User: The target is a GNAT family acetyltransferase from Eubacteriales.

Target sequence: MAEQFVLIENKDSYGLTWYEHAQPYFGSHRGMRFRIARDPMDDVALAPADKKGDADFVAIIWPEPYCFEATPEEKKTTNRFPFTMEGKEQMVAWLNEQYQTRFDEWETVRAKH

Starting minibinder: GSPEEKLAKKLYKKIKRKVKKSGDPLLKKLFKLFKKKIKGGKDFKPKDLDKIKQFLRFVKESSKYSPEFIKEVISHMQ

Folding the sequences together gives this model.
Amino acid sequence: MAEQFVLIENKDSYGLTWYEHAQPYFGSHRGMRFRIARDPMDDVALAPADKKGDADFVAIIWPEPYCFEATPEEKKTTNRFPFTMEGKEQMVAWLNEQYQTRFDEWETVRAKH
Amino acid sequence: GSPEEKLAKKLYKKIKRKVKKSGDPLLKKLFKLFKKKIKGGKDFKPKDLDKIKQFLRFVKESSKYSPEFIKEVISHMQ
Repeated sequence: MAEQFVLIENKDSYGLTWYEHAQPYFGSHRGMRFRIARDPMDDVALAPADKKGDADFVAIIWPEPYCFEATPEEKKTTNRFPFTMEGKEQMVAWLNEQYQTRFDEWETVRAKH
Repeated sequence: GSPEEKLAKKLYKKIKRKVKKSGDPLLKKLFKLFKKKIKGGKDFKPKDLDKIKQFLRFVKESSKYSPEFIKEVISHMQ
């Protein structure tokens, strides 16, 4: 049984304003890399709340060693969550679940590097 | 070595130059924290490229940001 820990805490990936400024968050944990961003990726942070529009959190994961742009799309897994603090918590839980359930995949690529 | 490592070094130097030119003490503080997070800008790993590209974008767009927002980002990085 492989030992597992939470790879990301919700507080470590910024509040909603970061993403409302159209900024992604890039992280990694032991062979699994991930990107979190608002979709649509418009800079709406200074807009009134009723003018920001509907949005999702999009989380994308892929195996190391390459950056997001250089990784083939077929290696990426994507999920979507509401653009709310509650949706962010759901997204973080999903990222941890993906690490744990696909542990052997991540360890295989990590061992090569 | 790798193409990703070479690009990371190039973009890191661009960040350093832009932060210096800005004269903004909050951006300078943020850059010091970023530099520490990627081990002083030495021996870049391929995974650092995503973070370097993101930080360069942040610096390029930073004139739009309030000081309060930049301070919040600094707080997250400390």

Model: All structures and binding outcomes here are predictions, with no measurements behind them.

User: How does the binder fare with R57H+F58T?

Model: Binder Arg57 hydrogen-bonds to the backbone of target Ala22, and Phe58 rests against target Trp18 and Gln23. Predicted affinity falls sharply. The variant has no reliable pose, so the cause is unclear, though both mutations shorten interface side chains.

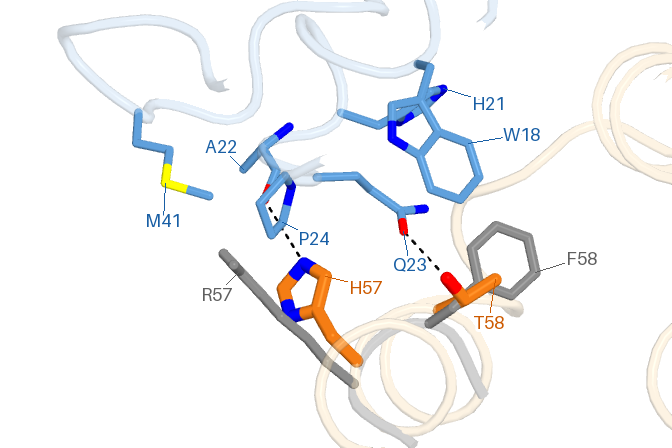
R57H+F58T near target Trp18, Ala22 and Gln23, with old side chains gray, new ones orange and target residues blue. Dashes in these pictures mark polar contacts in a single prediction; only those that persist from model to model count as bonds in the text.

User: What about K51F+F58Y?

Model: Lys51 lies against target Phe26, and Phe58 against target Trp18 and Gln23. The pair underperforms badly in silico and cannot be placed with confidence. The added ring or the added hydroxyl might fit poorly.

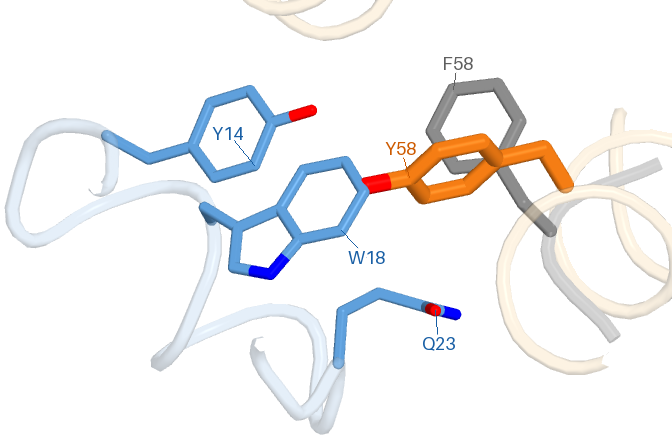
F58Y overlaid on the parent's pose, beside target Tyr14, Trp18 and Gln23.

User: And D50E alone?

Model: Asp50 contacts target Phe26, Cys67 and Phe68, hydrogen-bonding to the backbone of the last. The predicted loss is large, and the binding geometry becomes uncertain. Glutamate keeps the charge, which suggests that side-chain length matters here.

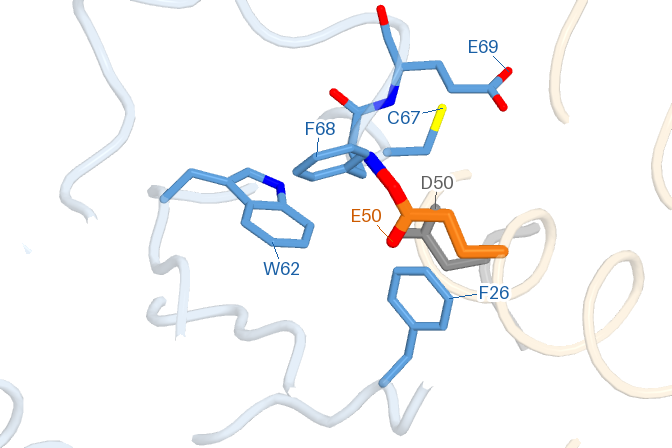
D50E among target Phe26, Cys67 and Phe68.

User: What does L49F+F58A do?

Model: Leu49 touches target Cys67, while Phe58 meets target Trp18 and Gln23. Predicted affinity drops steeply, with no dependable pose to inspect. Alanine may leave a gap, or the new phenylalanine may crowd its neighbors.

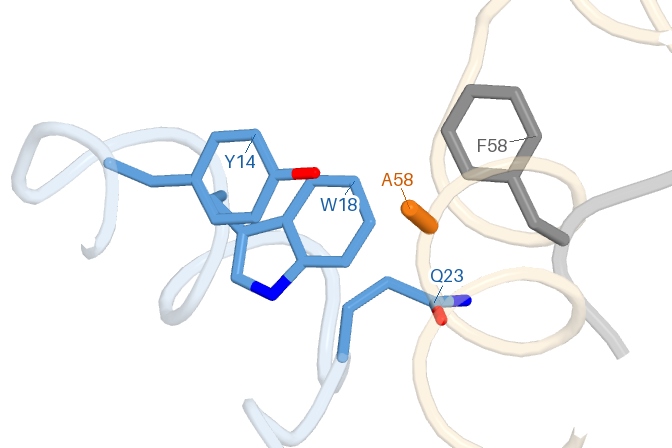
F58A superimposed on the parent's pose, with target Tyr14, Trp18 and Gln23.

User: How about M77E?

Model: Met77, in the binder's fourth helix, only grazes target Tyr14. Predicted affinity rises sharply, and this becomes the parent sequence. Glu77 hydrogen-bonds to that tyrosine, probably because a carboxylate suits its hydroxyl better than methionine does. Elsewhere, binder Pro46 gains contact with target Tyr66 and the backbone of binder Lys47 bonds to target Arg33, while binder Gln54 loses its bond to target Gln23.

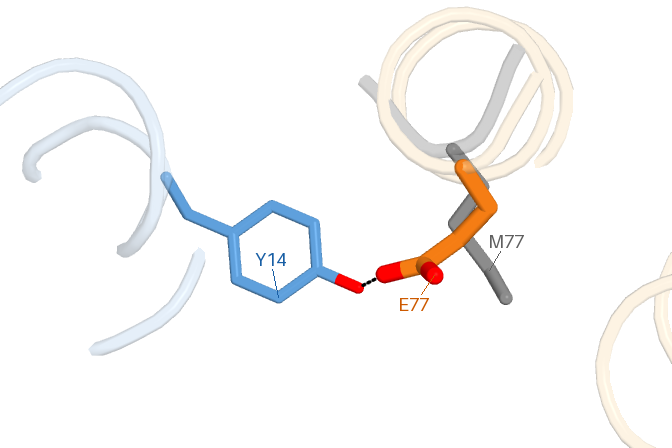
M77E beside target Tyr14.

User: What happens with R57N+F58M?

Model: Arg57 bonds to the target's Ala22 backbone, Phe58 meets its Trp18, and both touch its Gln23. The result is a large predicted loss. Asn57 hardly reaches the target, Met58 keeps only the tryptophan contact, and binder Glu61 loses a hydrogen bond to target Gln23. Reduced reach and the missing ring may both contribute.

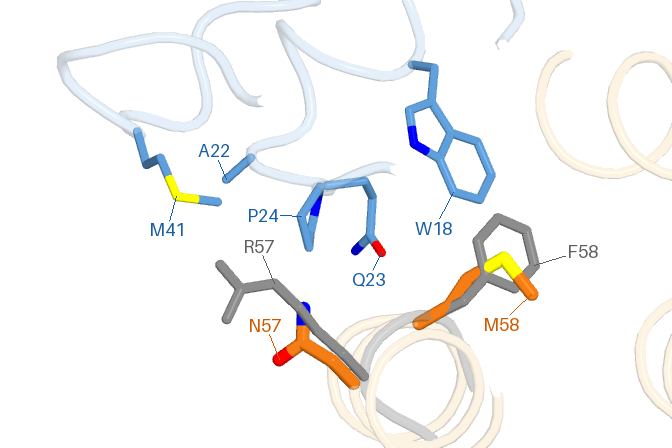
R57N+F58M near target Trp18, Ala22 and Gln23.

User: And R57Q+Y65H?

Model: Arg57 bonds to target Ala22, while Tyr65, in a binder loop, leans on target His21 and hydrogen-bonds to target Gln23. This variant substantially underperforms in silico. Gln57 keeps the backbone bond and His65 bonds to His21, but neither holds Gln23, and binder Lys64 loses a salt bridge to target Asp43. Those losses may outweigh the new bond.

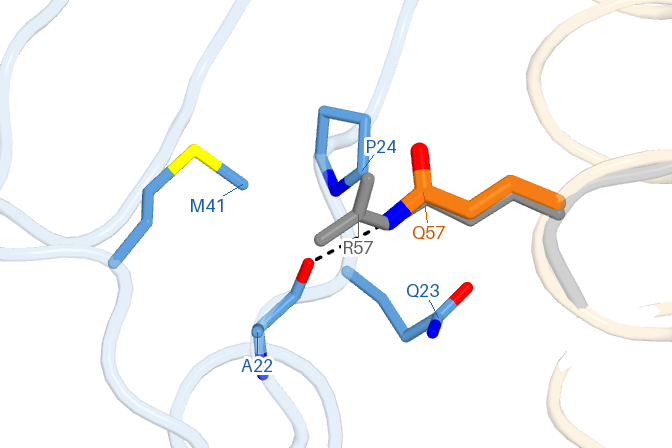
R57Q with target Ala22, Gln23 and Pro24.

User: What comes of F55H+H76N?

Model: Phe55 has no lasting target contact; His76 bonds to the target's Lys11 backbone and touches its Asp12 and Tyr14. The pair outperforms the parent sequence in silico, and both mutations carry forward. Asn76 bonds to the Asp12 backbone instead and stays against Tyr14, while His55 remains off the interface. The smaller amide may suit this target loop, but neither mutation is tested alone.

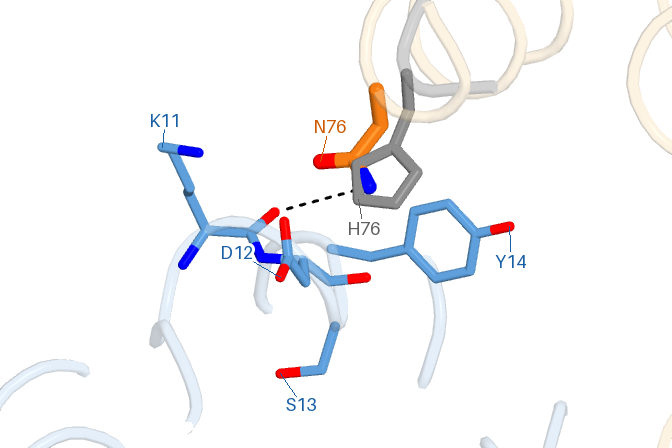
H76N beside target Lys11, Asp12 and Tyr14.

User: How does Y65E+F69H compare?

Model: Tyr65 engages target His21 and Gln23, and Phe69 nestles against target Thr17, Trp18 and His21. Predicted affinity falls a long way, and no trustworthy pose emerges. More polar side chains plausibly cover this largely aromatic patch less well.

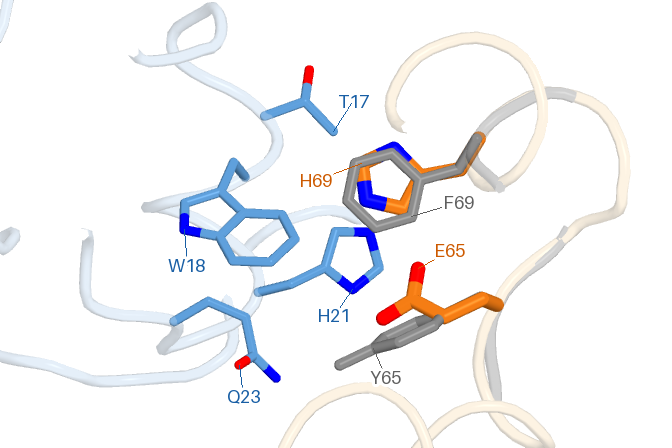
Y65E+F69H near target Thr17, Trp18, His21 and Gln23.

User: What about D50F?

Model: Asp50 now forms a salt bridge with target Arg33 as well as its bond to the target's Phe68 backbone. A large predicted loss follows, with the binder's placement unresolved. Phenylalanine can make neither interaction; together with D50E, this suggests a need for a short carboxylate.

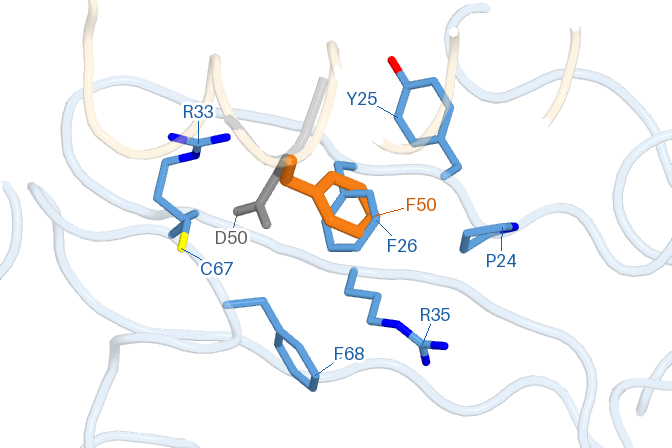
D50F overlaid on the parent's pose, among target Phe26, Arg33, Cys67 and Phe68.

User: And P46F?

Model: Pro46, early in the binder's third helix, sits against target Tyr66. The variant underperforms heavily in silico. Phe46 finds no stable partner, and binder Lys47 and Asp50 lose their salt bridges. Proline's rigidity may help position these neighbors.

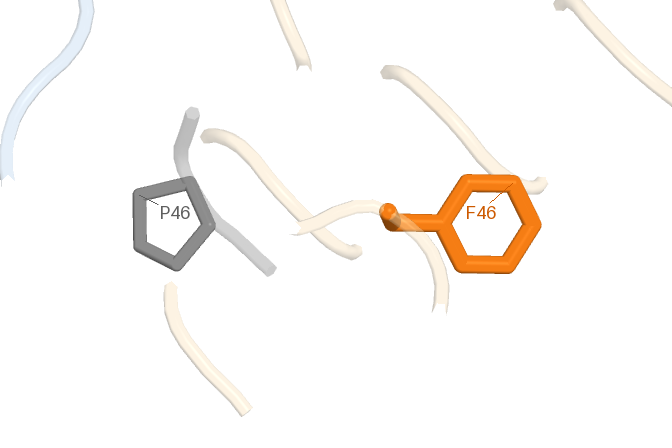
P46F, with the parent binder laid onto the new pose.

User: What does Q54M+F69L do?

Model: Gln54 touches target Trp18 and Phe26 and bonds to the latter's backbone; Phe69 covers target Thr17, Trp18 and His21. Predicted affinity drops sharply. Leu69 keeps the same partners and Met54 adds target Tyr25, but binder positions 51 and 54 both lose their bonds to the Phe26 backbone. Nonpolar contact may not compensate, though the smaller Leu69 could also matter.

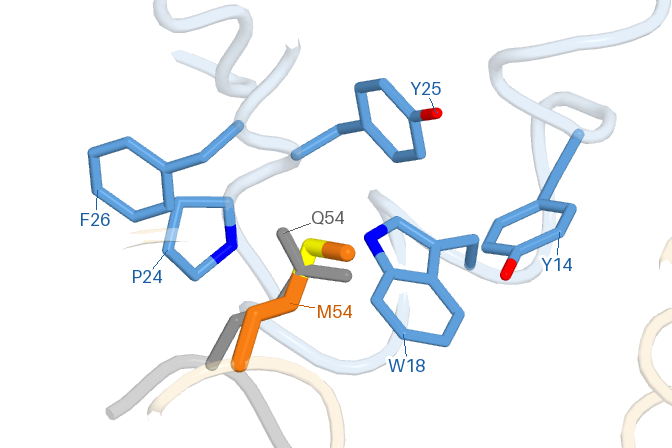
Q54M beside target Trp18, Tyr25 and Phe26.

User: How does K51V fare?

Model: Lys51 hydrogen-bonds to the backbone of target Phe26. The mutation brings a predicted loss. Val51 only brushes that residue, and its lack of a side-chain donor is the likely reason.

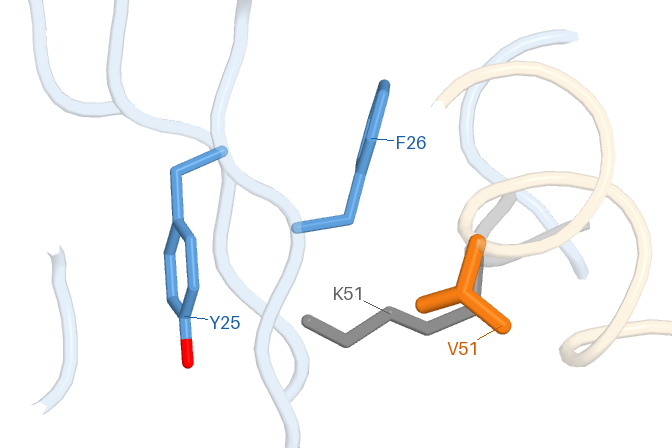
K51V near target Tyr25 and Phe26.

User: And E61N+Y65F?

Model: Glu61 lightly touches target Gln23, while Tyr65 bonds to it and rests on target His21. The pair falls far short of the parent sequence in silico. Asn61 remains marginal, Phe65 keeps only His21, and binder Arg57 loses contact with Gln23 as binder Phe58 gains it. Either the lost charge or the lost hydroxyl could be responsible.

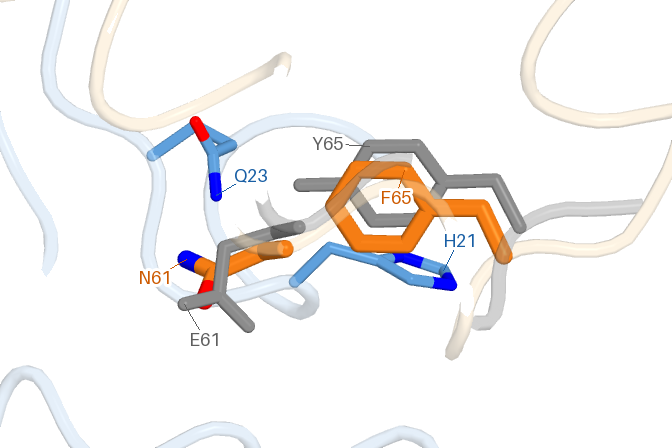
E61N+Y65F with target His21 and Gln23.

User: What about K51L?

Model: Lys51 donates its hydrogen bond to the target's Phe26 backbone. Predicted affinity falls. Leu51 scarcely reaches Phe26, and binder Arg57 loses contact with target Pro24. As with valine, a hydrocarbon seems a poor substitute for the amine.

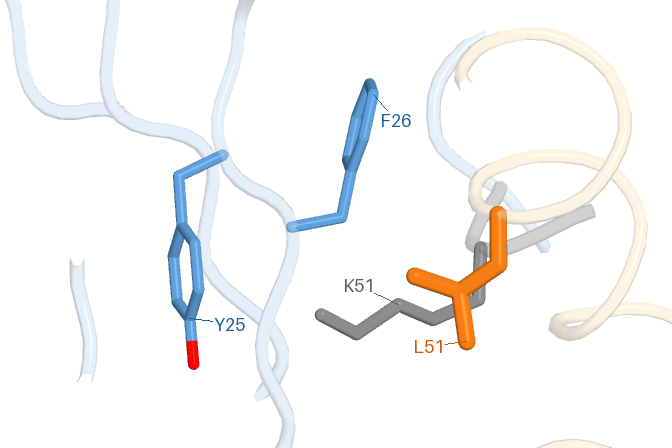
K51L near target Tyr25 and Phe26.

User: What happens with Q54L+N76W?

Model: Gln54 and Asn76 bond to the target backbone at Phe26 and Asp12, respectively. The predicted loss is large. Leu54 contacts target Trp18, Pro24 and Phe26, and Trp76 spreads over target Lys11, Tyr14 and Gly15, but both bonds vanish, along with binder Asp50's salt bridge. Again, added hydrophobic surface appears not to replace polar pairing.

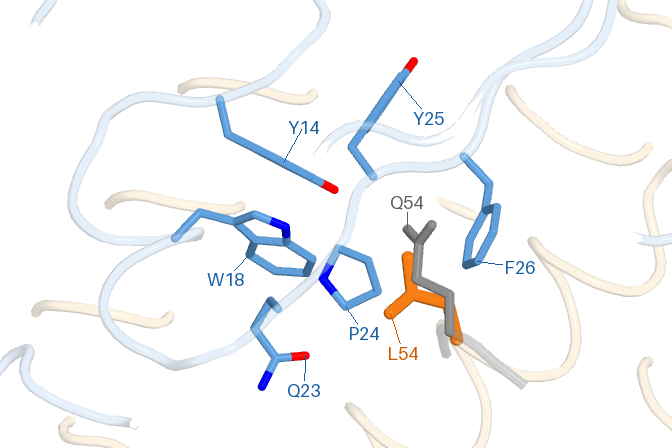
Q54L among target Trp18, Pro24 and Phe26.

User: And E77L?

Model: Glu77 lies against target Tyr14 and hydrogen-bonds to it. Predicted affinity falls steeply. Leu77 makes only glancing contact, and binder Lys47 loses its polar links to the target. Leucine resembles the original methionine here, supporting the inference that the hydrogen bond matters.

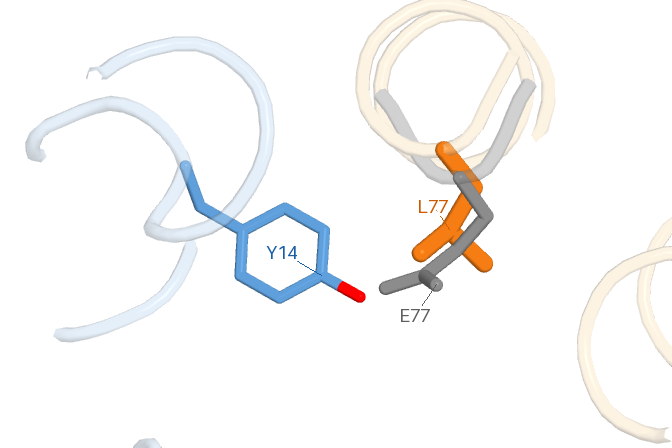
E77L beside target Tyr14.

User: How about K47L?

Model: Lys47 forms a salt bridge with target Glu64, and its backbone bonds to target Arg33 and Pro65. The variant greatly underperforms in silico. Leu47 merely skims Arg33, while binder Asp50 loses its salt bridge and binder Arg57 its bond to target Ala22. The charge pair may help seat the whole helix.

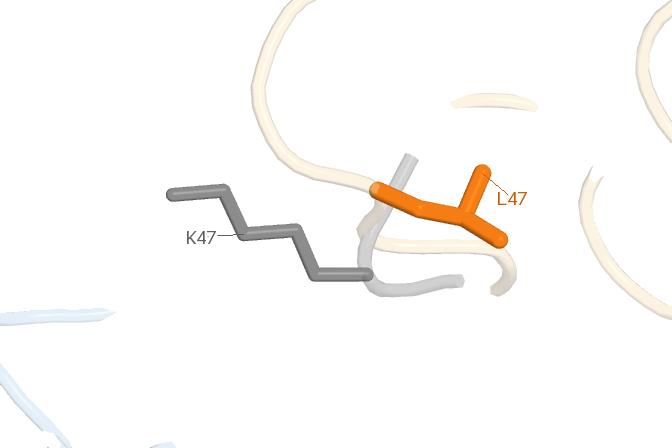
K47L, with the parent binder superimposed on the new pose.

User: What does I38V+Y65F do?

Model: Ile38, in the binder's second helix, has no persistent target contact; Tyr65 touches target His21 and bonds to target Gln23. Predicted affinity rises, making this the parent sequence. Phe65 lies against both residues, and Gln23 gains a hydrogen bond from binder Glu61 and contact with binder Phe58. Glu61 may take over the hydroxyl's role, which would fit the E61N+Y65F result, but an indirect effect of Val38 cannot be excluded.

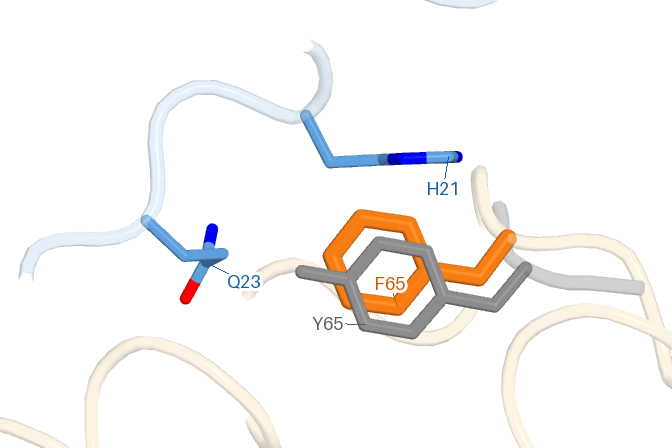
Y65F with target His21 and Gln23.

User: Which design comes out best overall?

Model: The one carrying I38V+F55H+Y65F+H76N+M77E, which far outperforms the starting design in silico and has a confidently predicted interface.

Final sequence: GSPEEKLAKKLYKKIKRKVKKSGDPLLKKLFKLFKKKVKGGKDFKPKDLDKIKQHLRFVKESSKFSPEFIKEVISNEQ

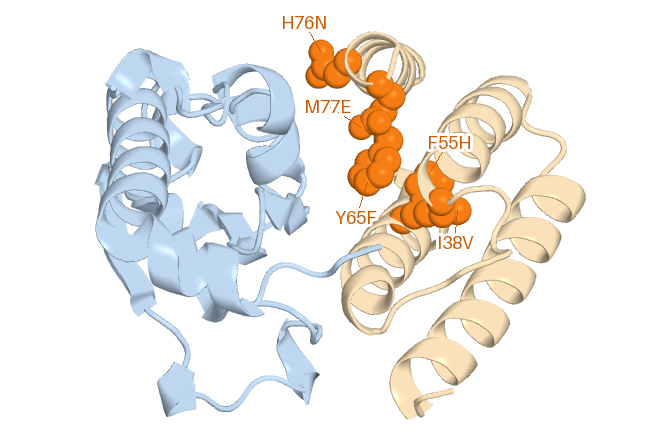
The final complex, with the target pale blue, the binder pale orange and side chains that differ from the start as orange spheres.

User: What does this target want from a binder?

Model: The predictions favor a third helix whose polar side chains reach specific partners. Binder Lys47 pairs with target Glu64, and the short Asp50 with target Arg33 and the Phe68 backbone. Binder Lys51 and Gln54 bond to the target backbone at Phe26, and the long Arg57 does so at Ala22. Binder Pro46 appears to help hold this arrangement.

They also favor aromatic rings at binder positions 58, 65 and 69, around target Trp18, His21 and Gln23, although that evidence comes from paired mutations. Phenylalanine at 65 does well alongside binder Glu61 and Val38. Near target Tyr14, glutamate at binder position 77 gives the clearest predicted gain, and asparagine at 76 is compatible.

What they disfavor is trading hydrogen bonds or salt bridges for hydrophobic bulk, lengthening binder Asp50, or replacing the rings of binder Phe58 and Phe69 with smaller or more polar side chains.